Side-chain swaps in a nanobody against EngB

The target is the probable GTP-binding protein EngB, from bacteria: MIIKDVEFIKSATKPSEYTEPLFLEVAFAGRSNVGKSSLINTLINRKSLVKTSSKPGCTQLINFFLLNGNLSLVDLPGYGYAKVSKKIRAQWGPMIERYLTVRETLRAIVLLIDMRREPQREELDLINWFTAHAIPYRIVLTKADKLSKTKQQKNISAIAKGLGMEQDRLIAFSSKTRLGRDRLWQELDTMLNP

The starting binder is a 124-residue nanobody: QVQLVESGGSLVQPGGSLRLSCAASGRTSSITVMGWFRQAPGKEREFVAAISWSGGNTNYADSAKGRFTLSRDNTKNTVYLQMNSLKPDDTAVYYCAALARRGDSPYSPHEMYWGQGTQVTVSS

The two are predicted to dock like this:
Amino acid sequence: MIIKDVEFIKSATKPSEYTEPLFLEVAFAGRSNVGKSSLINTLINRKSLVKTSSKPGCTQLINFFLLNGNLSLVDLPGYGYAKVSKKIRAQWGPMIERYLTVRETLRAIVLLIDMRREPQREELDLINWFTAHAIPYRIVLTKADKLSKTKQQKNISAIAKGLGMEQDRLIAFSSKTRLGRDRLWQELDTMLNP
Amino acid sequence: QVQLVESGGSLVQPGGSLRLSCAASGRTSSITVMGWFRQAPGKEREFVAAISWSGGNTNYADSAKGRFTLSRDNTKNTVYLQMNSLKPDDTAVYYCAALARRGDSPYSPHEMYWGQGTQVTVSS
């Protein structure tokens, strides 16, 4: 993938605020602090265009970006903040479900899981949502640079078992070293051009 | 902040061709994408084609692919929609649209700006 241009388009909390559905779209989901903003910035060759998640207690937003004038990238709000109110946590599920349900140009989801952590209920629930809505997805295991190659393989095996899927369905990724960037773009191209 | 003026809409026979143009003025340096939508009587407005200002990438609705070509003039803030092999189902008001940043910051949100529309009628 050659990166020529990236623009932030807008933020949204509800369907009436979404961008016009002009281009095919990829969305990124993951737990807060999983490295989602760093991964997106690495994919688009930027240092800080995509910001980290809002501070606890702030309104969570869906952020829309346009890559090369032909691909929509969507940064979904992170889940699993330990210090948010029940009210704020209750808003995330319906917000994400509405996006996944109504967004006609959505072609793929990238679900990020920290390679050092076991998948939790939220990841399993999201995978069930994607499957139930027939939404293509890929699993990316972030922060691979924090582990030796031997530990990476051990953790990939454990995560694959926990998710009930083959190891080759999982993409090891590091924003620091750019490991997995080219493979992730290849996988995304496959899902955008079936 | 951005004004759009369409022209070129007319009556044409089935199988004919028509060229629409849209000129942008105002804060044109803030434009990221320009394109065309259309609305037939009793229907919702639908996407037709768009072109990015960076790199000139185009995107077409399925109904337009192979028949319509969107291009831009590099020296003007103008886009053109060449419509060939026109069908009665192409009858609609065609609206130019521009996606443009509201401010100068890379974090300023974009907004969609609309022209007044130009009528295209395909009738035998």

The site combines strand residues of the target, including Glu7 to Lys10, with loops around Leu22, Lys51 and Asn68. The binder reaches it with all three CDR loops and part of its framework. Numbering is sequential along each chain, with no antibody scheme applied. All structures here are predicted, and every binding outcome is computed from them rather than measured.

The first candidate has alanine in place of Ser54 in CDR2 and glutamine in place of Ser108 in CDR3. Ser54 rests against the target's Asp5, while Ser108 only grazes its Phe8. In silico, the pair should leave affinity about the same. Both new side chains repeat the old contacts, although the binder's Thr32 leaves the target's Glu7 and its Tyr107 loses a hydrogen bond to the target's Ser48 backbone. Neither serine hydroxyl seems essential, and the starting design remains the running best.

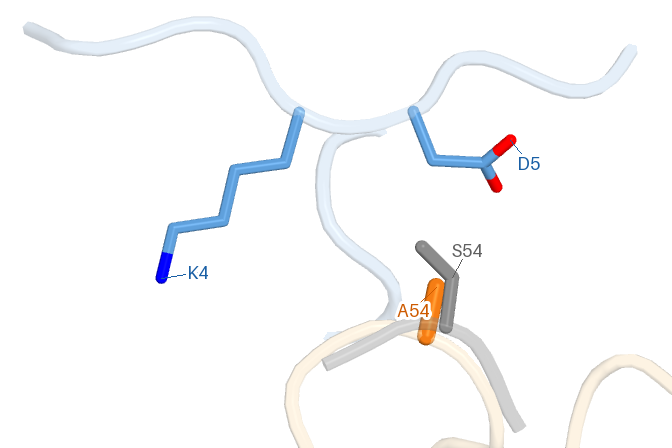
Alanine in place of Ser54 near the target's Lys4 and Asp5, with the old side chain gray, the new one orange and target residues blue. These views use one predicted model apiece and draw its polar contacts as dashes; a bond that most other predictions lack is treated as absent in the text.

Next comes proline in place of Tyr107 in CDR3. The tyrosine lies against the target's Leu49 and Lys51 and hydrogen-bonds to Lys51 and the Ser48 backbone. With this swap, predicted affinity is far lower, and no reliable complex emerges. Proline has neither the reach nor the hydroxyl of tyrosine, and it may also bend the loop.

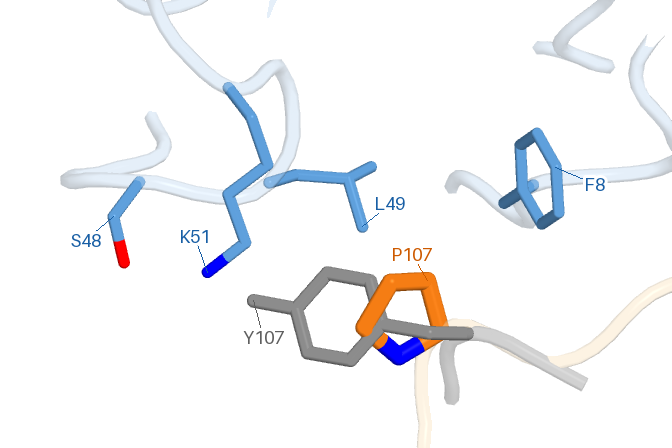
Proline in place of Tyr107, with the target's Phe8, Ser48, Leu49 and Lys51.

Another candidate puts arginine in place of Ser52, a CDR2 residue that sits against the target's Gly69. This probably leaves the binder holding the target much less tightly in the model. Its placement becomes uncertain, perhaps because a long, charged side chain has no room so close to the target's backbone.

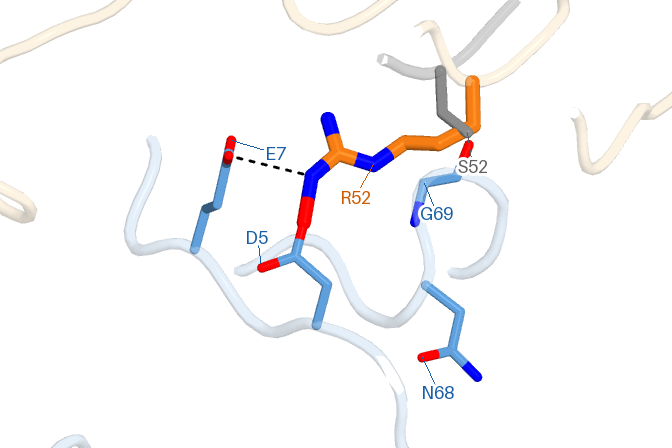
Arginine in place of Ser52, with the target's Asp5, Glu7, Asn68 and Gly69.

In CDR3, isoleucine goes in place of His110. The histidine hydrogen-bonds to the backbone of the target's Phe8, touches Ile9 and pairs with it backbone to backbone. The predicted effect on binding is strongly negative, with no dependable pose. Isoleucine cannot make a side-chain hydrogen bond, and its branching may disturb the backbone pairing.

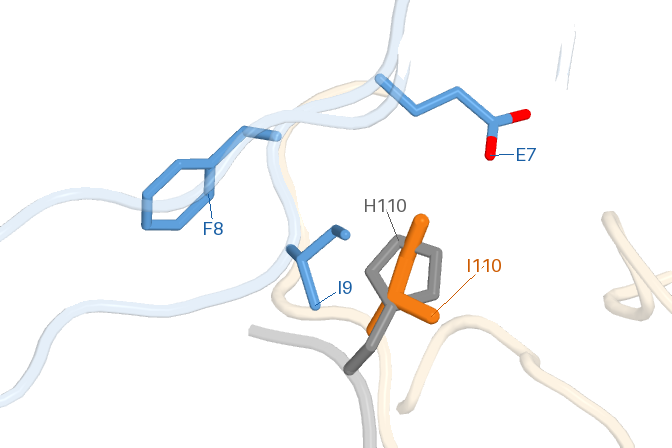
Isoleucine in place of His110, with the target's Glu7, Phe8 and Ile9.

Serine in place of Tyr107 revisits the residue that meets the target's Ser48, Leu49 and Lys51. For this swap, computed binding is lower, and the pose is again uncertain. A hydroxyl alone appears insufficient, presumably because the ring both supplies the packing and carries the hydroxyl out to its partners.

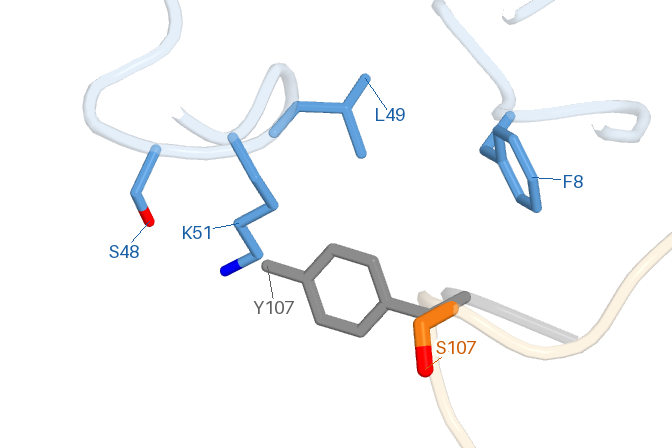
Serine in place of Tyr107, with the target's Phe8, Ser48, Leu49 and Lys51.

Two CDR3 swaps come together: histidine in place of Leu99, which contacts the target's Ile9, and phenylalanine in place of Met112, which contacts its Glu20. After these, the binder is expected to bind far more loosely. The model finds no convincing arrangement. Rigid rings may fit poorly where aliphatic chains sit, but either swap could be responsible.

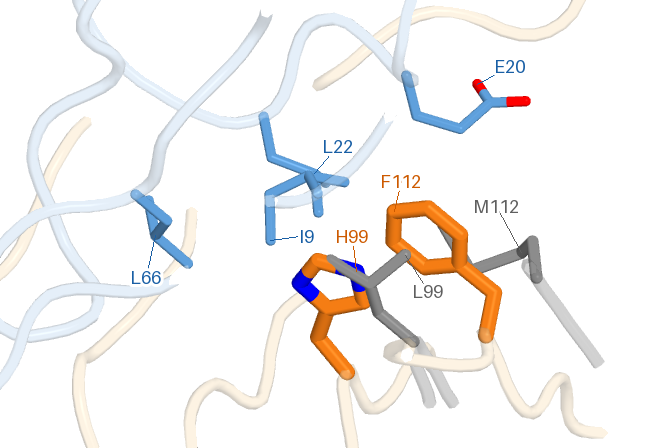
Histidine in place of Leu99 and phenylalanine in place of Met112, with the target's Ile9, Glu20, Leu22 and Leu66.

Tyrosine goes in place of Gly55, a CDR2 residue with no consistent target contact. In silico, this should raise affinity. The tyrosine lies against the target's Lys4 and Asp5 and hydrogen-bonds to the Lys4 backbone. Elsewhere, the binder's Thr32 and Ser54 lose their contacts, and Tyr107 loses its bond to the target's Ser48. The newly covered surface apparently outweighs those losses, and this candidate becomes the running best.

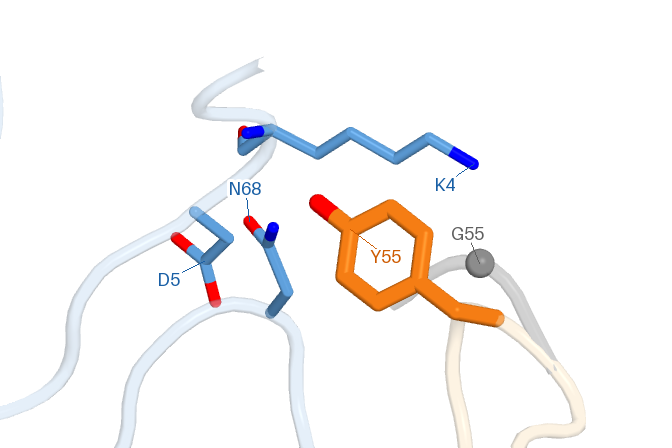
Tyrosine in place of Gly55, with the target's Lys4, Asp5 and Asn68.

On that background, serine goes in place of Asn57 in CDR2. The asparagine hydrogen-bonds to the backbone of the target's Asn68 and touches Asn70. Once serine is in the sequence, predicted affinity is lower. It keeps the Asn70 contact but seems too short to reach Asn68, and the return of the bond between the binder's Tyr107 and the target's Ser48 does not compensate.

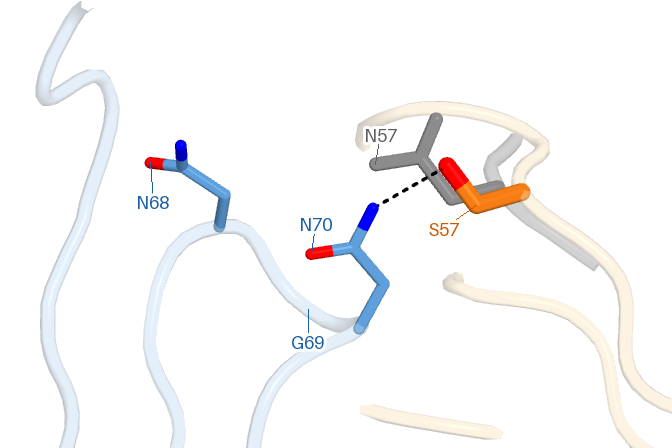
Serine in place of Asn57, with the target's Asn68, Gly69 and Asn70.

Threonine in place of Leu99 changes the CDR3 side chain that leans on the target's Ile9. The modelled binder probably holds on much less tightly, and it has no trustworthy pose. Like the earlier histidine, threonine brings polarity to a hydrophobic contact, which suggests that leucine's nonpolar bulk matters.

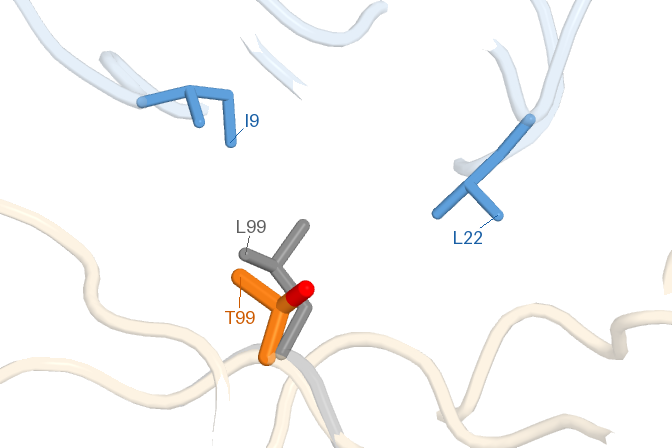
Threonine in place of Leu99, laid onto the earlier design's pose, with the target's Ile9 and Leu22.

The next candidate has glutamate in place of Pro109 and glutamine in place of Met112, CDR3 residues that meet the target's Lys10 and Glu20 respectively. The computed effect on binding is strongly negative. Glu109 keeps the Lys10 contact and adds a hydrogen bond to the target's Ser11 backbone, while Gln112 only brushes Glu20 and Leu22. Losing proline's rigidity or methionine's packing could outweigh the new bond, though the contacts do not settle which.

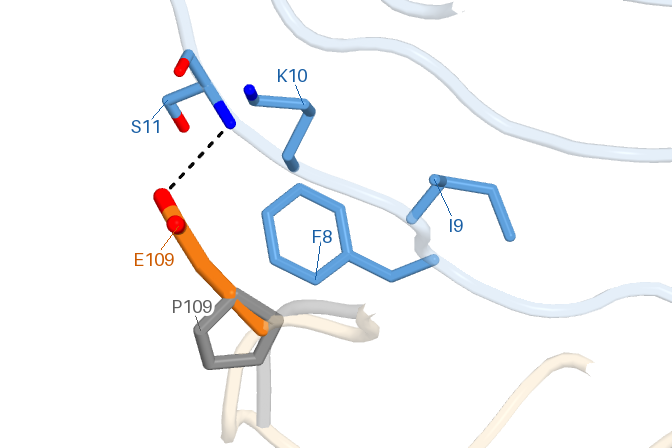
Glutamate in place of Pro109, with the target's Phe8, Ile9, Lys10 and Ser11.

Threonine in place of Ser52, beside the target's Gly69, is paired with glutamate in place of Ser108, which skims its Phe8. For this pair, predicted binding is far lower, and the binder cannot be placed reliably. Crowding at position 52 would agree with the arginine result, but the added charge at 108 may also contribute.

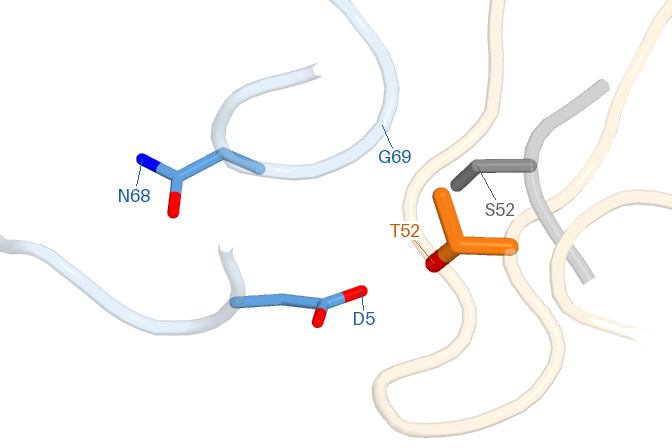
Threonine in place of Ser52, with the target's Asp5, Asn68 and Gly69.

In CDR2, lysine goes in place of Ser54, now without a stable contact, and tyrosine in place of Asn57, which bonds to the target's Asn68 backbone and touches Asn70. After these swaps, the binder is predicted to bind more tightly. Tyr57 gives up that backbone bond but spans Asn68 and Asn70 and hydrogen-bonds to the target's Lys4, while the binder's Tyr55 also reaches Asn68. Lys54 finds no lasting partner, so the tyrosine is the likelier contributor, though the pair does not prove it. Both swaps enter the running best.

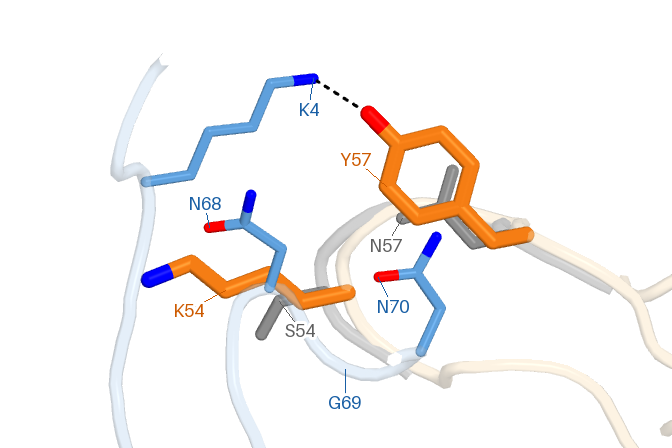
Lysine in place of Ser54 and tyrosine in place of Asn57, with the target's Lys4, Asn68, Gly69 and Asn70.

Tryptophan then goes in place of both Tyr107, which engages the target's Leu49 and Lys51, and Ser108, which grazes its Phe8. In silico, this should lower affinity. Trp107 loses the tyrosine's contacts and merely skims the target's Phe8 and Val50, and Trp108 gains nothing, although the binder's Leu99 now meets the target's Leu22. The larger rings appear unable to reproduce tyrosine's fit.

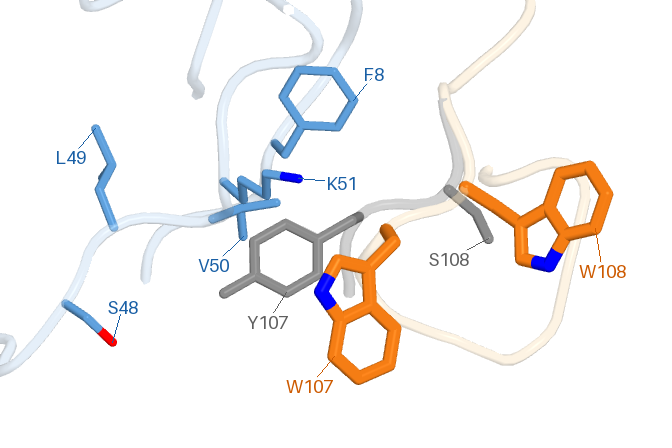
Tryptophan in place of Tyr107 and Ser108, with the target's Phe8, Ser48, Leu49, Val50 and Lys51.

Glycine in place of Ser52 removes the side chain lying against the target's Gly69. Once it is in the sequence, expected affinity is higher. Gly52 only lightly touches the target's Phe23 and Gly69, so new contacts do not explain the gain. Extra room or backbone freedom may help CDR2 settle, consistent with the results for larger residues here. The swap joins the running best.

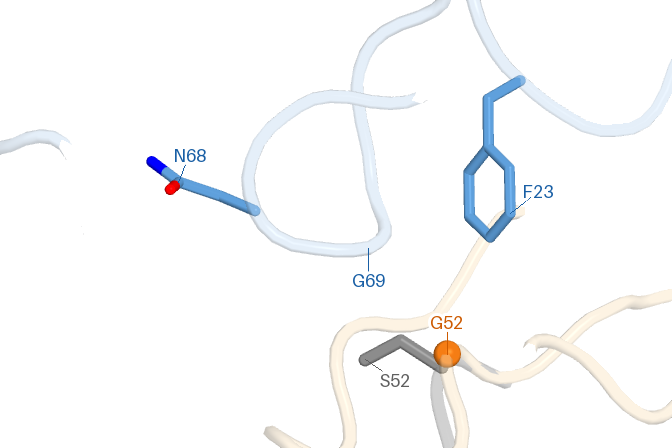
Glycine in place of Ser52, with the target's Phe23, Asn68 and Gly69.

Threonine goes in place of Tyr57, which bonds to the target's Lys4 and covers Asn68 and Asn70. The modelled binder probably binds much less tightly. Threonine retains only Asn70, and the binder's Val33 loses contact with the target's Leu22. As with serine, a short side chain seems unable to span this patch.

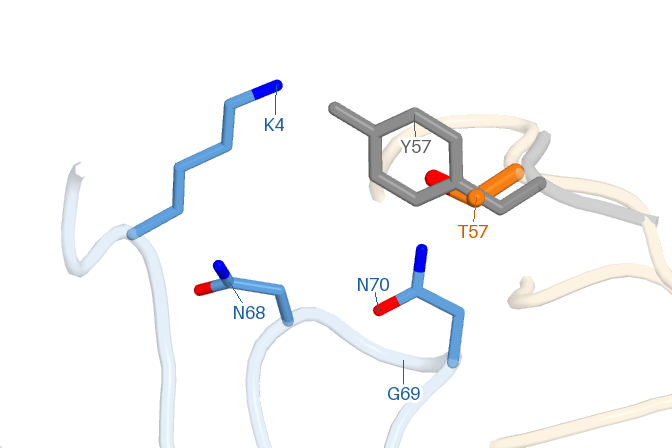
Threonine in place of Tyr57, with the target's Lys4, Asn68, Gly69 and Asn70.

The best design overall carries Gly52, Lys54, Tyr55 and Tyr57, all in CDR2. It has a confidently modelled interface and is predicted to bind far better than the start.

Its sequence is: QVQLVESGGSLVQPGGSLRLSCAASGRTSSITVMGWFRQAPGKEREFVAAIGWKYGYTNYADSAKGRFTLSRDNTKNTVYLQMNSLKPDDTAVYYCAALARRGDSPYSPHEMYWGQGTQVTVSS

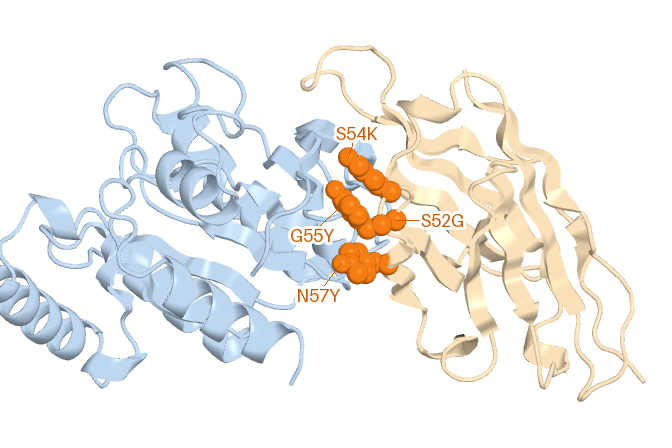
The whole final complex, with the target pale blue, the binder pale orange and side chains that differ from the start as orange spheres.

Against this target, the predictions favor tyrosines at binder positions 55 and 57, covering the target's Lys4, Asp5, Asn68 and Asn70, with glycine at 52 beside its Gly69. In CDR3 they favor nonpolar Leu99 against Ile9, hydrogen-bonding His110 along Phe8 and Ile9, and Tyr107 against Leu49 and Lys51. Pro109 and Met112 look worth keeping, though each is changed only in a pair. The binder's Val33, Phe37, Phe47, Ala50 and Asn59 surround the target's Leu22 and Phe23, and its Arg101 forms a salt bridge with Glu7, but none of these is varied. Position 54 appears tolerant. The predictions argue against bulk at 52, short side chains at 57, polar residues at 99, and giving up either Tyr107 or His110.